User: The target is uroporphyrin-III C-methyltransferase: MDDYQLNMKRVYEKPEKEDGYRILVDRIWPRGVSKDKAAINEWAKEITPTSTIRKEFDHQPQKFEWFKQAYWTELTDNPRLEPFLIHVFEQLEQTPVTFVYAAKDEEFNHVVVLMDYIKTIKAT

The starting design is an antibody Fv: VH: EVQLVQSGAEVKKPGSSVKVSCKASGGISFGDRISWVRQAPGQGLEWMGGISFGSGTTNYAQKFQGRVTITADESTSTAYMELSSLRSEDTAVYYCARSKGYYPFDGFDSWGQGTLVTVSS VL: NFMLTQPHSVSESPGKTVTISCTRSSGNSWFRLFYWYQQRPGSAPTTVIYRGDERPSGVPDRFSGSIDSSSNSASLTISGLKTEDEADYYCQSYDLSNNAFVFGGGTKLTVL

Backbone model:
């Protein structure tokens, strides 16, 4: 059984038809981007990292493994996670889903961590 | 790899409490979890609750909420389960089991040998 | 809370293959949150499958696991049955809403 793909894309890149259902996974609305231009279908701030672990991480790549463990712990304890994941998987049966984010570092950010979390627990 | 060694069998009177220990020889990593699972004679496995090393976060099965207390001593890599207000139906083998903390909701990769708790008058 | 349903018992001859089912009563099996434990009489359980289909070191390759999201279920398959496989088998899943592990009722495997 082949579902559509889950992708990630910076909010500052041009929205494309291939993005499908676009979910903003930042706690704060991205600076310099209007609602119309962002083309966001859903804003999922409830499953984003808390300010505590975001401030401690402070975009430092050397803290990324710590940050991954901290964010995974927050996700595991978050009662909003299950309905969010079910919603995402239901969307993936119908269209691609793209997690949209503002962070400049495309390798060491919370969306990479969230994608890895989902990949770890999802059945094939 | 980790080995879980539990305290010895106990005989208890109704109304008393029991505290079972579970030591992780070889150590335990930050975020790893120890769960407690019991098995009454002739019955299946029943999850009671668990604790995360590091954070100290506990989760309890609703059936045991208020009667079970799970704690950890990180300096000795030891978890404890205390069950109060014992009744004869609490007679069971009590197991501890480890989940790796790095993987979300991971099941158990190691089990203790079990501790028989007998509650009799 | 959801329940995990297993057949109470299964039996099969040495050398044959058996499949033990584990069906979740509600919610979705989108997730690799199924685990299988073997318990021989008088012994502690041991893990034979975790994360739906992964085998811990030391578990023979004749043990395999699978997840069927469409039927909200997981399966443990044991091929080339040996008499030493005679045991109770428990599936386990995790209830994300309640942060709690859930066990199935167990399946007694008899090798005749």
């Amino acid at each position: 059984m082949d579902d559509y793909q889950l992708n990630m894309k910076r909010v500052y890149e041009k929205p494309e038809k291939e993005d499908g259902y676009r979910i903003l996974v930042d706690r704060i609305w991205p600076r310099g981007v209007s609602k119309d231009k962002a083309a966001i279908n859903e804003w999922a701030k409830e499953i984003t990292p808390t300010s505590t672990i975001r401030k401690e991480f402070d975009h430092q790549p050397q803290k990324f493994e710590w940050f991954k463990q901290a964010y995974w712990t927050e996700l595991t304890d978050n009662p909003r996670l299950e309905p969010f994941l079910i919603h995402v998987f239901e969307q993936l049966e119908q269209t691609p889903v793209t997690f949209v984010y503002a962070a400049k570092d495309e390798e060491f950010n919370h969306v990479v961590v969230l994608m890895d979390y989902i990949k770890t627990i999802k059945a094939t | 790899e980790v080995q879980l060694v539990q305290s010895g069998a106990e005989v208890k009177k109704p109304g008393s409490s029991v505290k079972v220990s579970c030591k992780a020889s070889g150590g335990i990593s930050f975020g790893d979890r120890i769960s407690w699972v019991r098995q009454a004679p002739g019955q299946g496995l029943e999850w009671m609750g668990g604790i995360s090393f590091g954070s100290g976060t506990t989760n309890y099965a609703q059936k045991f909420q208020g009667r079970v207390t799970i704690t950890a001593d990180e300096s000795t890599s030891t978890a404890y389960m205390e069950l109060s207000s014992l009744r004869s139906e609490d007679t069971a083998v009590y197991y501890c089991a480890r989940s790796k903390g790095y993987y979300p909701f991971d099941g158990f990769d190691s089990w203790g040998q079990g501790t028989l708790v007998t509650v009799s008058s | 809370n959801f329940m995990l349903t297993q057949p109470h018992s299964v039996s099969e001859s040495p050398g044959k293959t058996v499949t033990i089912s584990c069906t979740r009563s509600s919610g979705n099996s989108w997730f690799r949150l199924f685990y299988w434990y073997q318990q021989r009489p008088g012994s502690a359980p041991t893990t034979v499958i975790y994360r739906g289909d992964e085998r811990p070191s030391g578990v023979p390759d004749r043990f395999s696991g699978s997840i069927d999201s469409s039927s909200n279920s997981a399966s443990l398959t044991i091929s080339g049955l040996k008499t030493e496989d005679e045991a109770d088998y428990y599936c386990q899943s995790y209830d994300l809403s309640n942060n709690a592990f859930v066990f199935g009722g167990g399946t007694k495997l008899t090798v005749l």

How does it sit on the target?

Model: The structures and outcomes here are all computed predictions, and none has been checked by measurement. Numbering runs sequentially along each chain, without an antibody numbering scheme.

The Fv covers a mostly helical surface and the target's C-terminal tail. Heavy-chain Pro104 and Phe105 in CDR-H3 fill a patch that includes target Trp72, Thr76, Tyr117 and Ile121. In CDR-L1, light-chain Phe31 lies against target Leu85, Phe89 and Ile121, while light-chain Trp30 and Arg32 pair backbone to backbone with target Ala123 and Ile121, respectively. CDR-L3 meets target Glu82.

User: Does light-chain S97Y reduce the binder's predicted affinity for the target?

Model: Yes, it is predicted to reduce it. Light-chain Ser97 in CDR-L3 hydrogen-bonds to target Glu82 through both backbone and side chain. With tyrosine, the model cannot place the binder reliably. The ring may be too bulky for a spot that suits a small hydroxyl group. The start remains the working design.

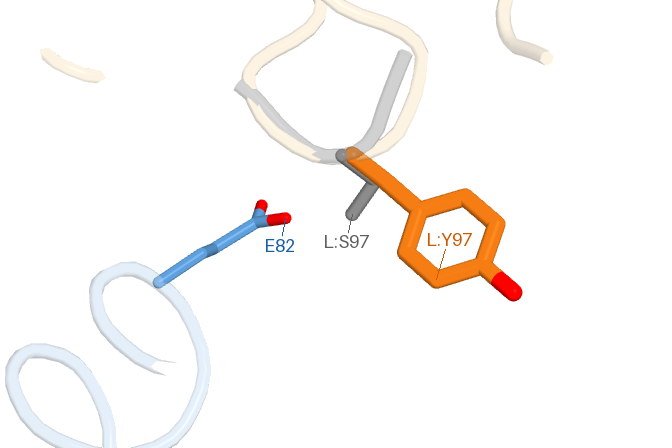
Light-chain S97Y near target Glu82, with the variant laid onto the earlier pose, the old side chain gray, the new one orange and the target blue. Throughout, dashed lines are the polar contacts of just the one model drawn; the description keeps to bonds found in a majority of the models.

User: Evaluate light-chain F31V+R32Y+S97F: better binder, worse binder, or equivalent?

Model: A worse binder, by prediction, with no dependable pose. Valine shortens the hydrophobic reach of light-chain Phe31, tyrosine replaces an arginine lying along target Ile121 to Ala123, and phenylalanine removes the hydroxyl that bonds to target Glu82. Any of these could be responsible, and none is kept.

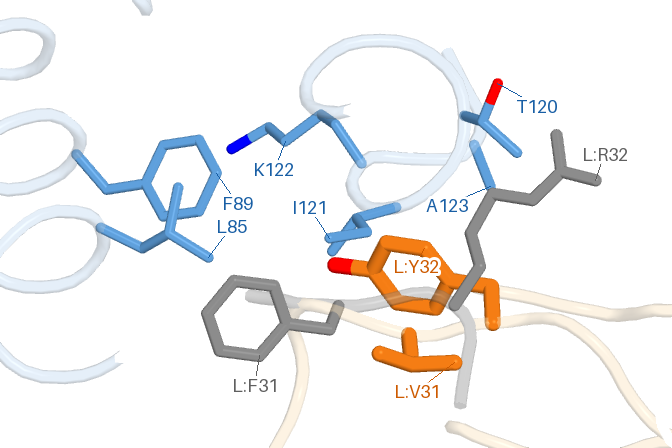
Light-chain F31V+R32Y with target Leu85, Phe89 and Thr120 to Ala123.

User: Gain, loss or no change from heavy-chain S55L+T57K?

Model: A large predicted gain. In CDR-H2, heavy-chain Ser55 has no lasting contact and Thr57 only grazes target Asp77. The new leucine rests on target Gln69, while the lysine lies against target Thr73 and forms a salt bridge with Asp77. Elsewhere, heavy-chain Tyr103 gains a hydrogen bond to target Asp116, and light-chain Ser97 loses its backbone bond to target Glu82. Longer side chains and a complementary charge plausibly help, though neither swap is tested alone. Both enter the working design.

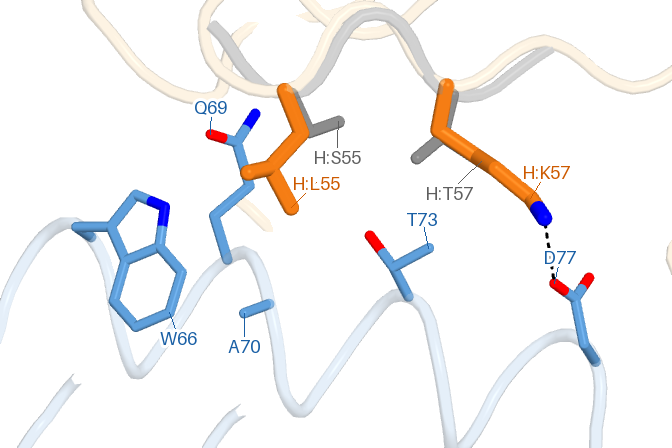
Heavy-chain S55L+T57K near target Gln69, Thr73 and Asp77, with the old binder laid onto the new pose.

User: Is heavy-chain F30N expected to reduce affinity?

Model: No, predicted affinity stays about the same. Heavy-chain Phe30 in CDR-H1 leans on target Trp66 and Gln69, whereas asparagine just brushes Gln69. Light-chain Asn28 meanwhile picks up contact with target Glu82. The ring seems dispensable, but the working design stays as it is.

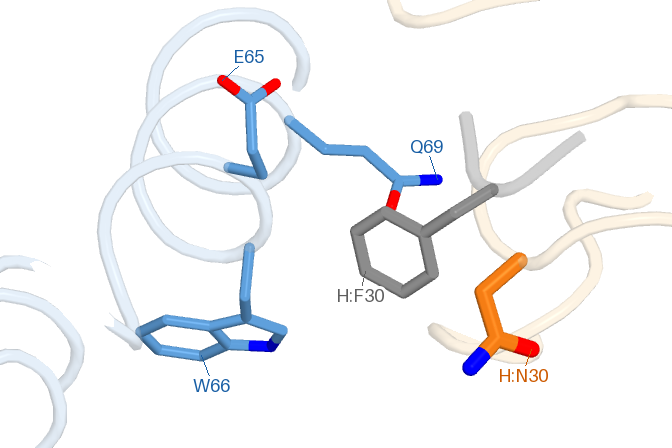
Heavy-chain F30N with target Glu65, Trp66 and Gln69.

User: Is light-chain R32L better, worse or equivalent?

Model: It is modelled as a worse binder. Leucine keeps the backbone hydrogen bond to target Ile121 and the contact with Lys122, but trades packing against Ile121 and Ala123 for Thr124. Light-chain Asn99 also loses its packing against target Thr76. Arginine's longer side chain may follow the tail better, and it stays.

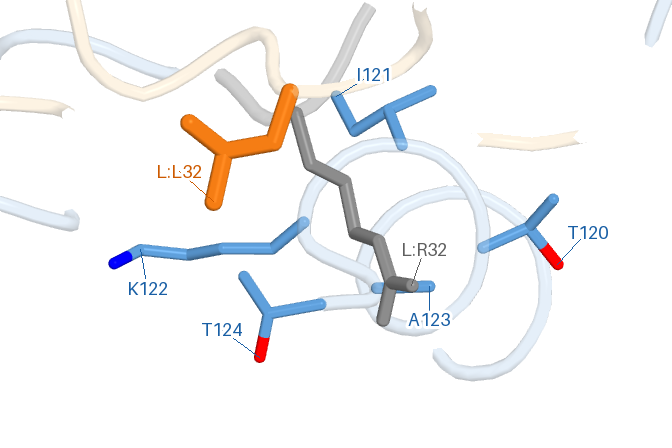
Light-chain R32L beside target Thr120 to Thr124.

User: Gain, loss or no change from light-chain F31M?

Model: Essentially no predicted change. Light-chain Phe31 touches target Glu82, Leu85, Phe89 and Ile121, and methionine retains only Ile121. The contacts do not explain why this costs so little, though a flexible hydrophobic side chain may be enough here. The working design keeps phenylalanine.

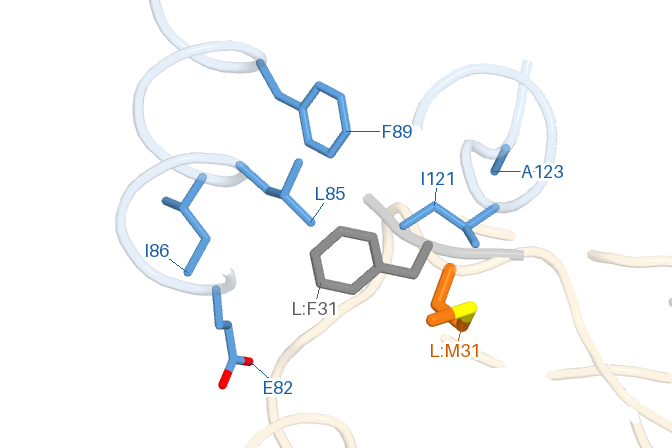
Light-chain F31M among target Glu82, Leu85, Phe89 and Ile121.

User: Does light-chain W30G+N99K lower the modelled affinity?

Model: Yes, the predicted drop is large. Light-chain Trp30 covers target Ile86, Phe89 and Glu90, and light-chain Asn99 in CDR-L3 touches target Thr76 and hydrogen-bonds to Asp77. The swaps remove a broad ring and replace a compact amide with a long, charged side chain. No reliable pose emerges to show which matters, and the pair is dropped.

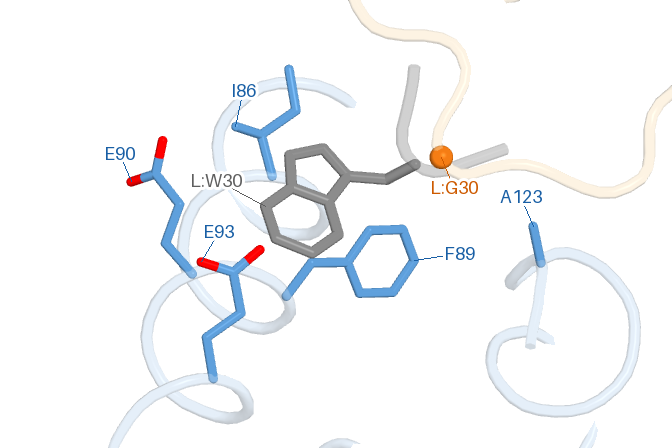
Light-chain W30G with target Ile86, Phe89, Glu90 and Ala123.

User: Evaluate light-chain N28I+N99K: better, worse or equivalent?

Model: A far worse binder in the model. Light-chain position 28 in CDR-L1 moves its contact from target Ile86 to Glu82. Light-chain Lys99 touches target Asp77 but forms no salt bridge, and it gives up asparagine's hydrogen bond and contact with Thr76. Being shared with the previous design makes N99K the suspect, although it is never tested alone. The working design is unchanged.

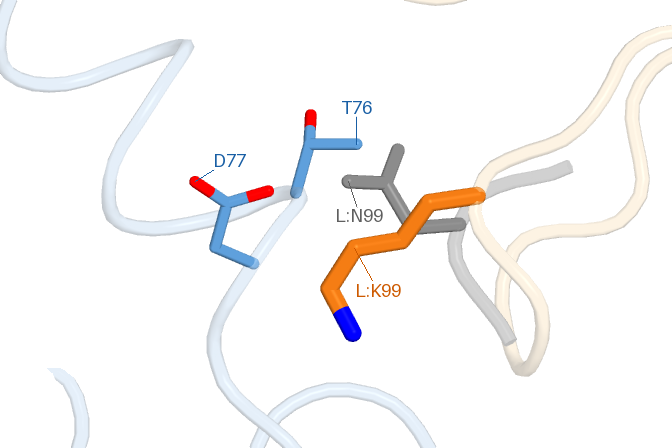
Light-chain N99K beside target Thr76 and Asp77.

User: Gain, loss or no change from light-chain L96D?

Model: A large predicted loss. Light-chain Leu96 in CDR-L3 only skims target Thr76, Glu82 and Tyr117, yet aspartate leaves the binder without a trustworthy placement. Repulsion is a reasonable guess, since the new acid would sit near target Glu82 and next to light-chain Asp95. Leucine stays.

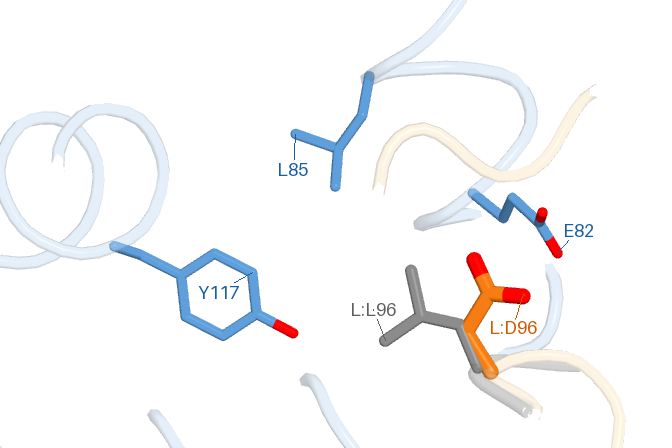
Light-chain L96D near target Glu82, Leu85 and Tyr117, with the variant laid onto the earlier pose.

User: Does heavy-chain D106F + light-chain N28I+W30G reduce predicted affinity?

Model: No, predicted affinity rises greatly. Heavy-chain Asp106 in CDR-H3 has no stable contact, whereas phenylalanine reaches target Thr76 and Ile121. Light-chain Ile28 extends asparagine's contact with target Ile86 to Glu82 and Leu85, and its backbone hydrogen-bonds to Glu82. Light-chain Gly30 gives up the tryptophan's packing, keeps the backbone bond to target Ala123 and adds one to Lys122.

The pose shifts: heavy-chain Pro104 settles against target Tyr117, Thr120 and Ile121, while heavy-chain Phe30 and Leu55 leave target Gln69. Removing the bulky ring may let the new hydrophobic side chains seat on the helices. All three swaps join the working design. Both light-chain swaps fare badly alongside N99K, which adds to the suspicion of that lysine.

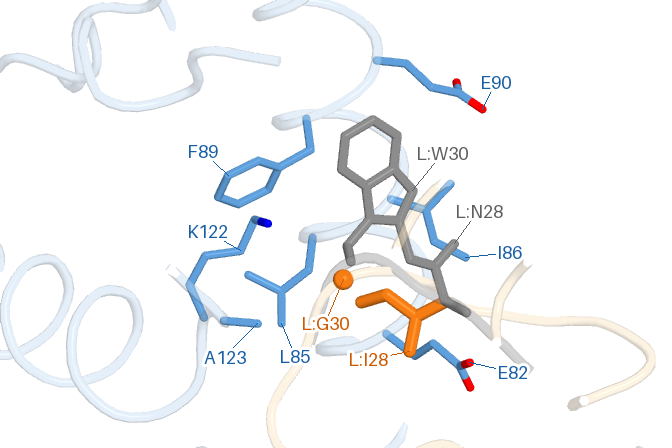
Light-chain N28I+W30G with target Glu82, Leu85, Ile86, Phe89, Lys122 and Ala123.

User: Evaluate light-chain G30W: better binder, worse binder, or equivalent?

Model: A far worse binder, as computed. The restored tryptophan lies against target Glu82, Leu85, Ile86 and Phe89 and hydrogen-bonds to Glu82, but the backbone bonds to the target's tail disappear. Light-chain Ile28 also loses its hold on target Glu82, and heavy-chain Pro104 leaves target Ile121. The ring appears to compete with light-chain Ile28 for the same surface. Glycine matters in this setting and is retained.

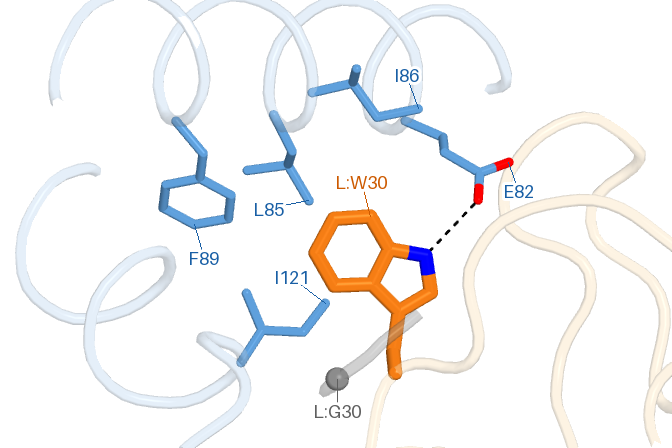
Light-chain G30W near target Glu82, Leu85, Ile86 and Phe89, with the old binder laid onto the new pose.

User: Gain, loss or no change from heavy-chain F106Q?

Model: A large loss is predicted. Phenylalanine sits against target Thr76 and Ile121, while glutamine hardly reaches Thr76. Contacts across CDR-H3 rearrange, with heavy-chain Pro104 leaving target Trp72 and Thr120. A flexible polar side chain probably cannot anchor the loop on this largely nonpolar patch, so the swap is dropped.

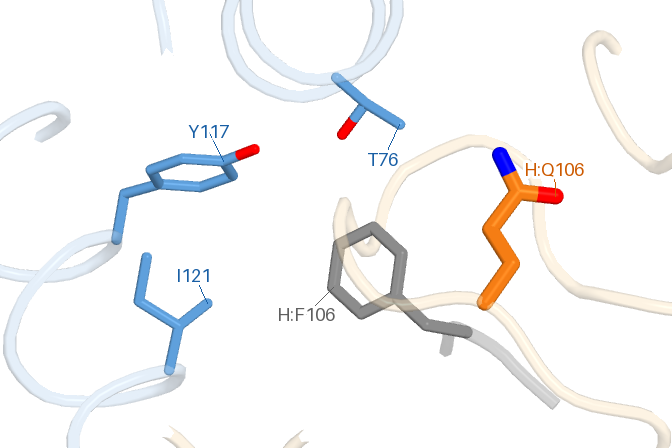
Heavy-chain F106Q with target Thr76, Tyr117 and Ile121.

User: Does light-chain F31E reduce the expected affinity?

Model: Yes, it is predicted to fall steeply. Light-chain Phe31 nestles among target Leu85, Phe89, Ile121 and Lys122, and with glutamate the model finds no convincing pose. Given that methionine is tolerated in an earlier design, the likely problem is burying a charge among hydrophobic residues. Phenylalanine stays.

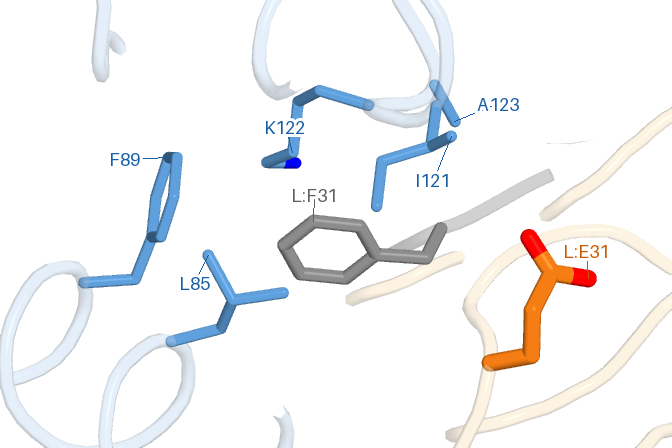
Light-chain F31E near target Leu85, Phe89, Ile121 and Lys122, with the variant laid onto the earlier pose.

User: Is heavy-chain F106W better, worse or equivalent?

Model: A better binder, by prediction. Tryptophan keeps phenylalanine's contacts with target Thr76 and Ile121, reaches Tyr117 and hydrogen-bonds to the Thr76 backbone, while light-chain Asn99 loses its own bond to that backbone. The indole seems to suit the site by combining a broad nonpolar face with a hydrogen-bond donor. It enters the working design.

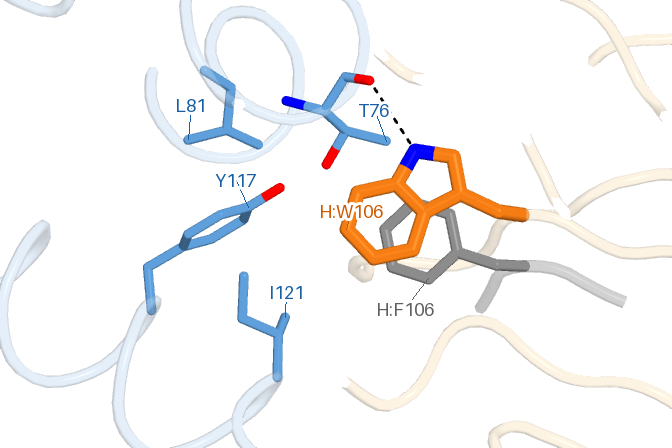
Heavy-chain F106W with target Thr76, Leu81, Tyr117 and Ile121.

User: Gain, loss or no change from light-chain F31W?

Model: A predicted loss. Tryptophan still meets target Leu85, Phe89 and Ile121, but exchanges Lys122 for Ile86. Although CDR-H1 gains contacts, heavy-chain Pro104 loses target Ile121 and heavy-chain Trp106 loses its bond to target Thr76. The larger ring may nudge CDR-H3 out of place, and the swap is not kept.

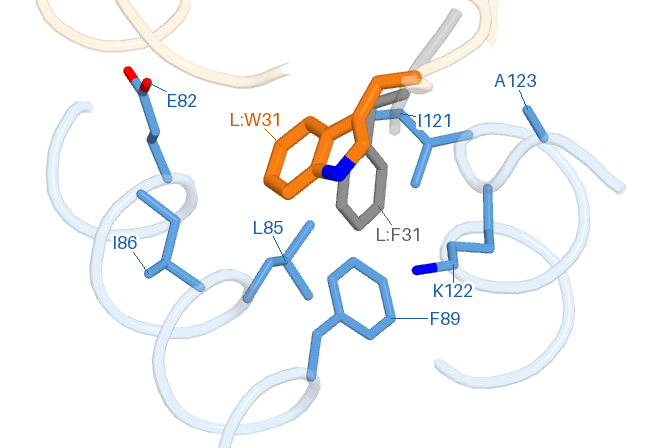
Light-chain F31W among target Leu85, Ile86, Phe89, Ile121 and Lys122.

User: Which design comes out best overall, and what does this target want from a binder?

Model: The best carries heavy-chain S55L+T57K+D106W and light-chain N28I+W30G. It is predicted to bind far better than the start, with a confidently modelled interface.

Its sequence is: VH: EVQLVQSGAEVKKPGSSVKVSCKASGGISFGDRISWVRQAPGQGLEWMGGISFGLGKTNYAQKFQGRVTITADESTSTAYMELSSLRSEDTAVYYCARSKGYYPFWGFDSWGQGTLVTVSS VL: NFMLTQPHSVSESPGKTVTISCTRSSGISGFRLFYWYQQRPGSAPTTVIYRGDERPSGVPDRFSGSIDSSSNSASLTISGLKTEDEADYYCQSYDLSNNAFVFGGGTKLTVL

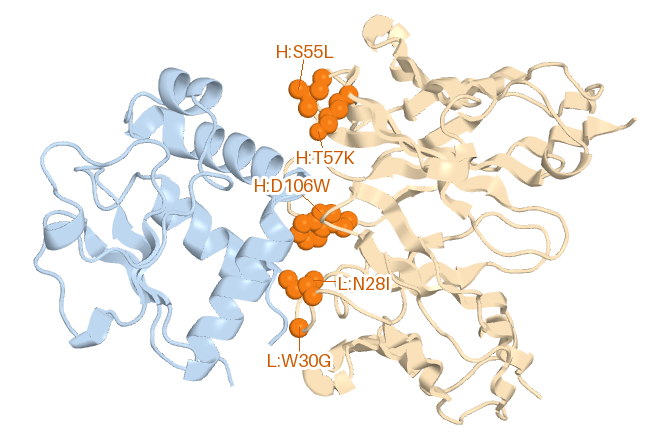
The whole final complex, with the target pale blue, the binder pale orange and the side chains that differ from the start as orange spheres.

The predictions favor hydrophobic cover around target Ile121 from both chains. Heavy-chain position 106 does best with an aromatic ring, especially tryptophan, alongside heavy-chain Pro104. Light-chain position 31 suits phenylalanine, with methionine tolerated in the earlier pose. Along the target's tail, they favor backbone hydrogen bonds from light-chain Gly30 and Arg32, with light-chain Ile28 against target Leu85 and Ile86.

The target's acidic residues are met by complementary partners. Heavy-chain Arg33 and Lys57 form salt bridges with target Asp77, while light-chain Arg24 and the small, polar Ser97 engage target Glu82.

In the light chain, the predictions argue against acids at 31 or 96, tryptophan at 31, tryptophan at 30 once the pose has shifted, leucine at 32, a bulky ring at 97 and probably lysine at 99. In the heavy chain, they argue against trading the ring at 106 for a polar side chain such as glutamine.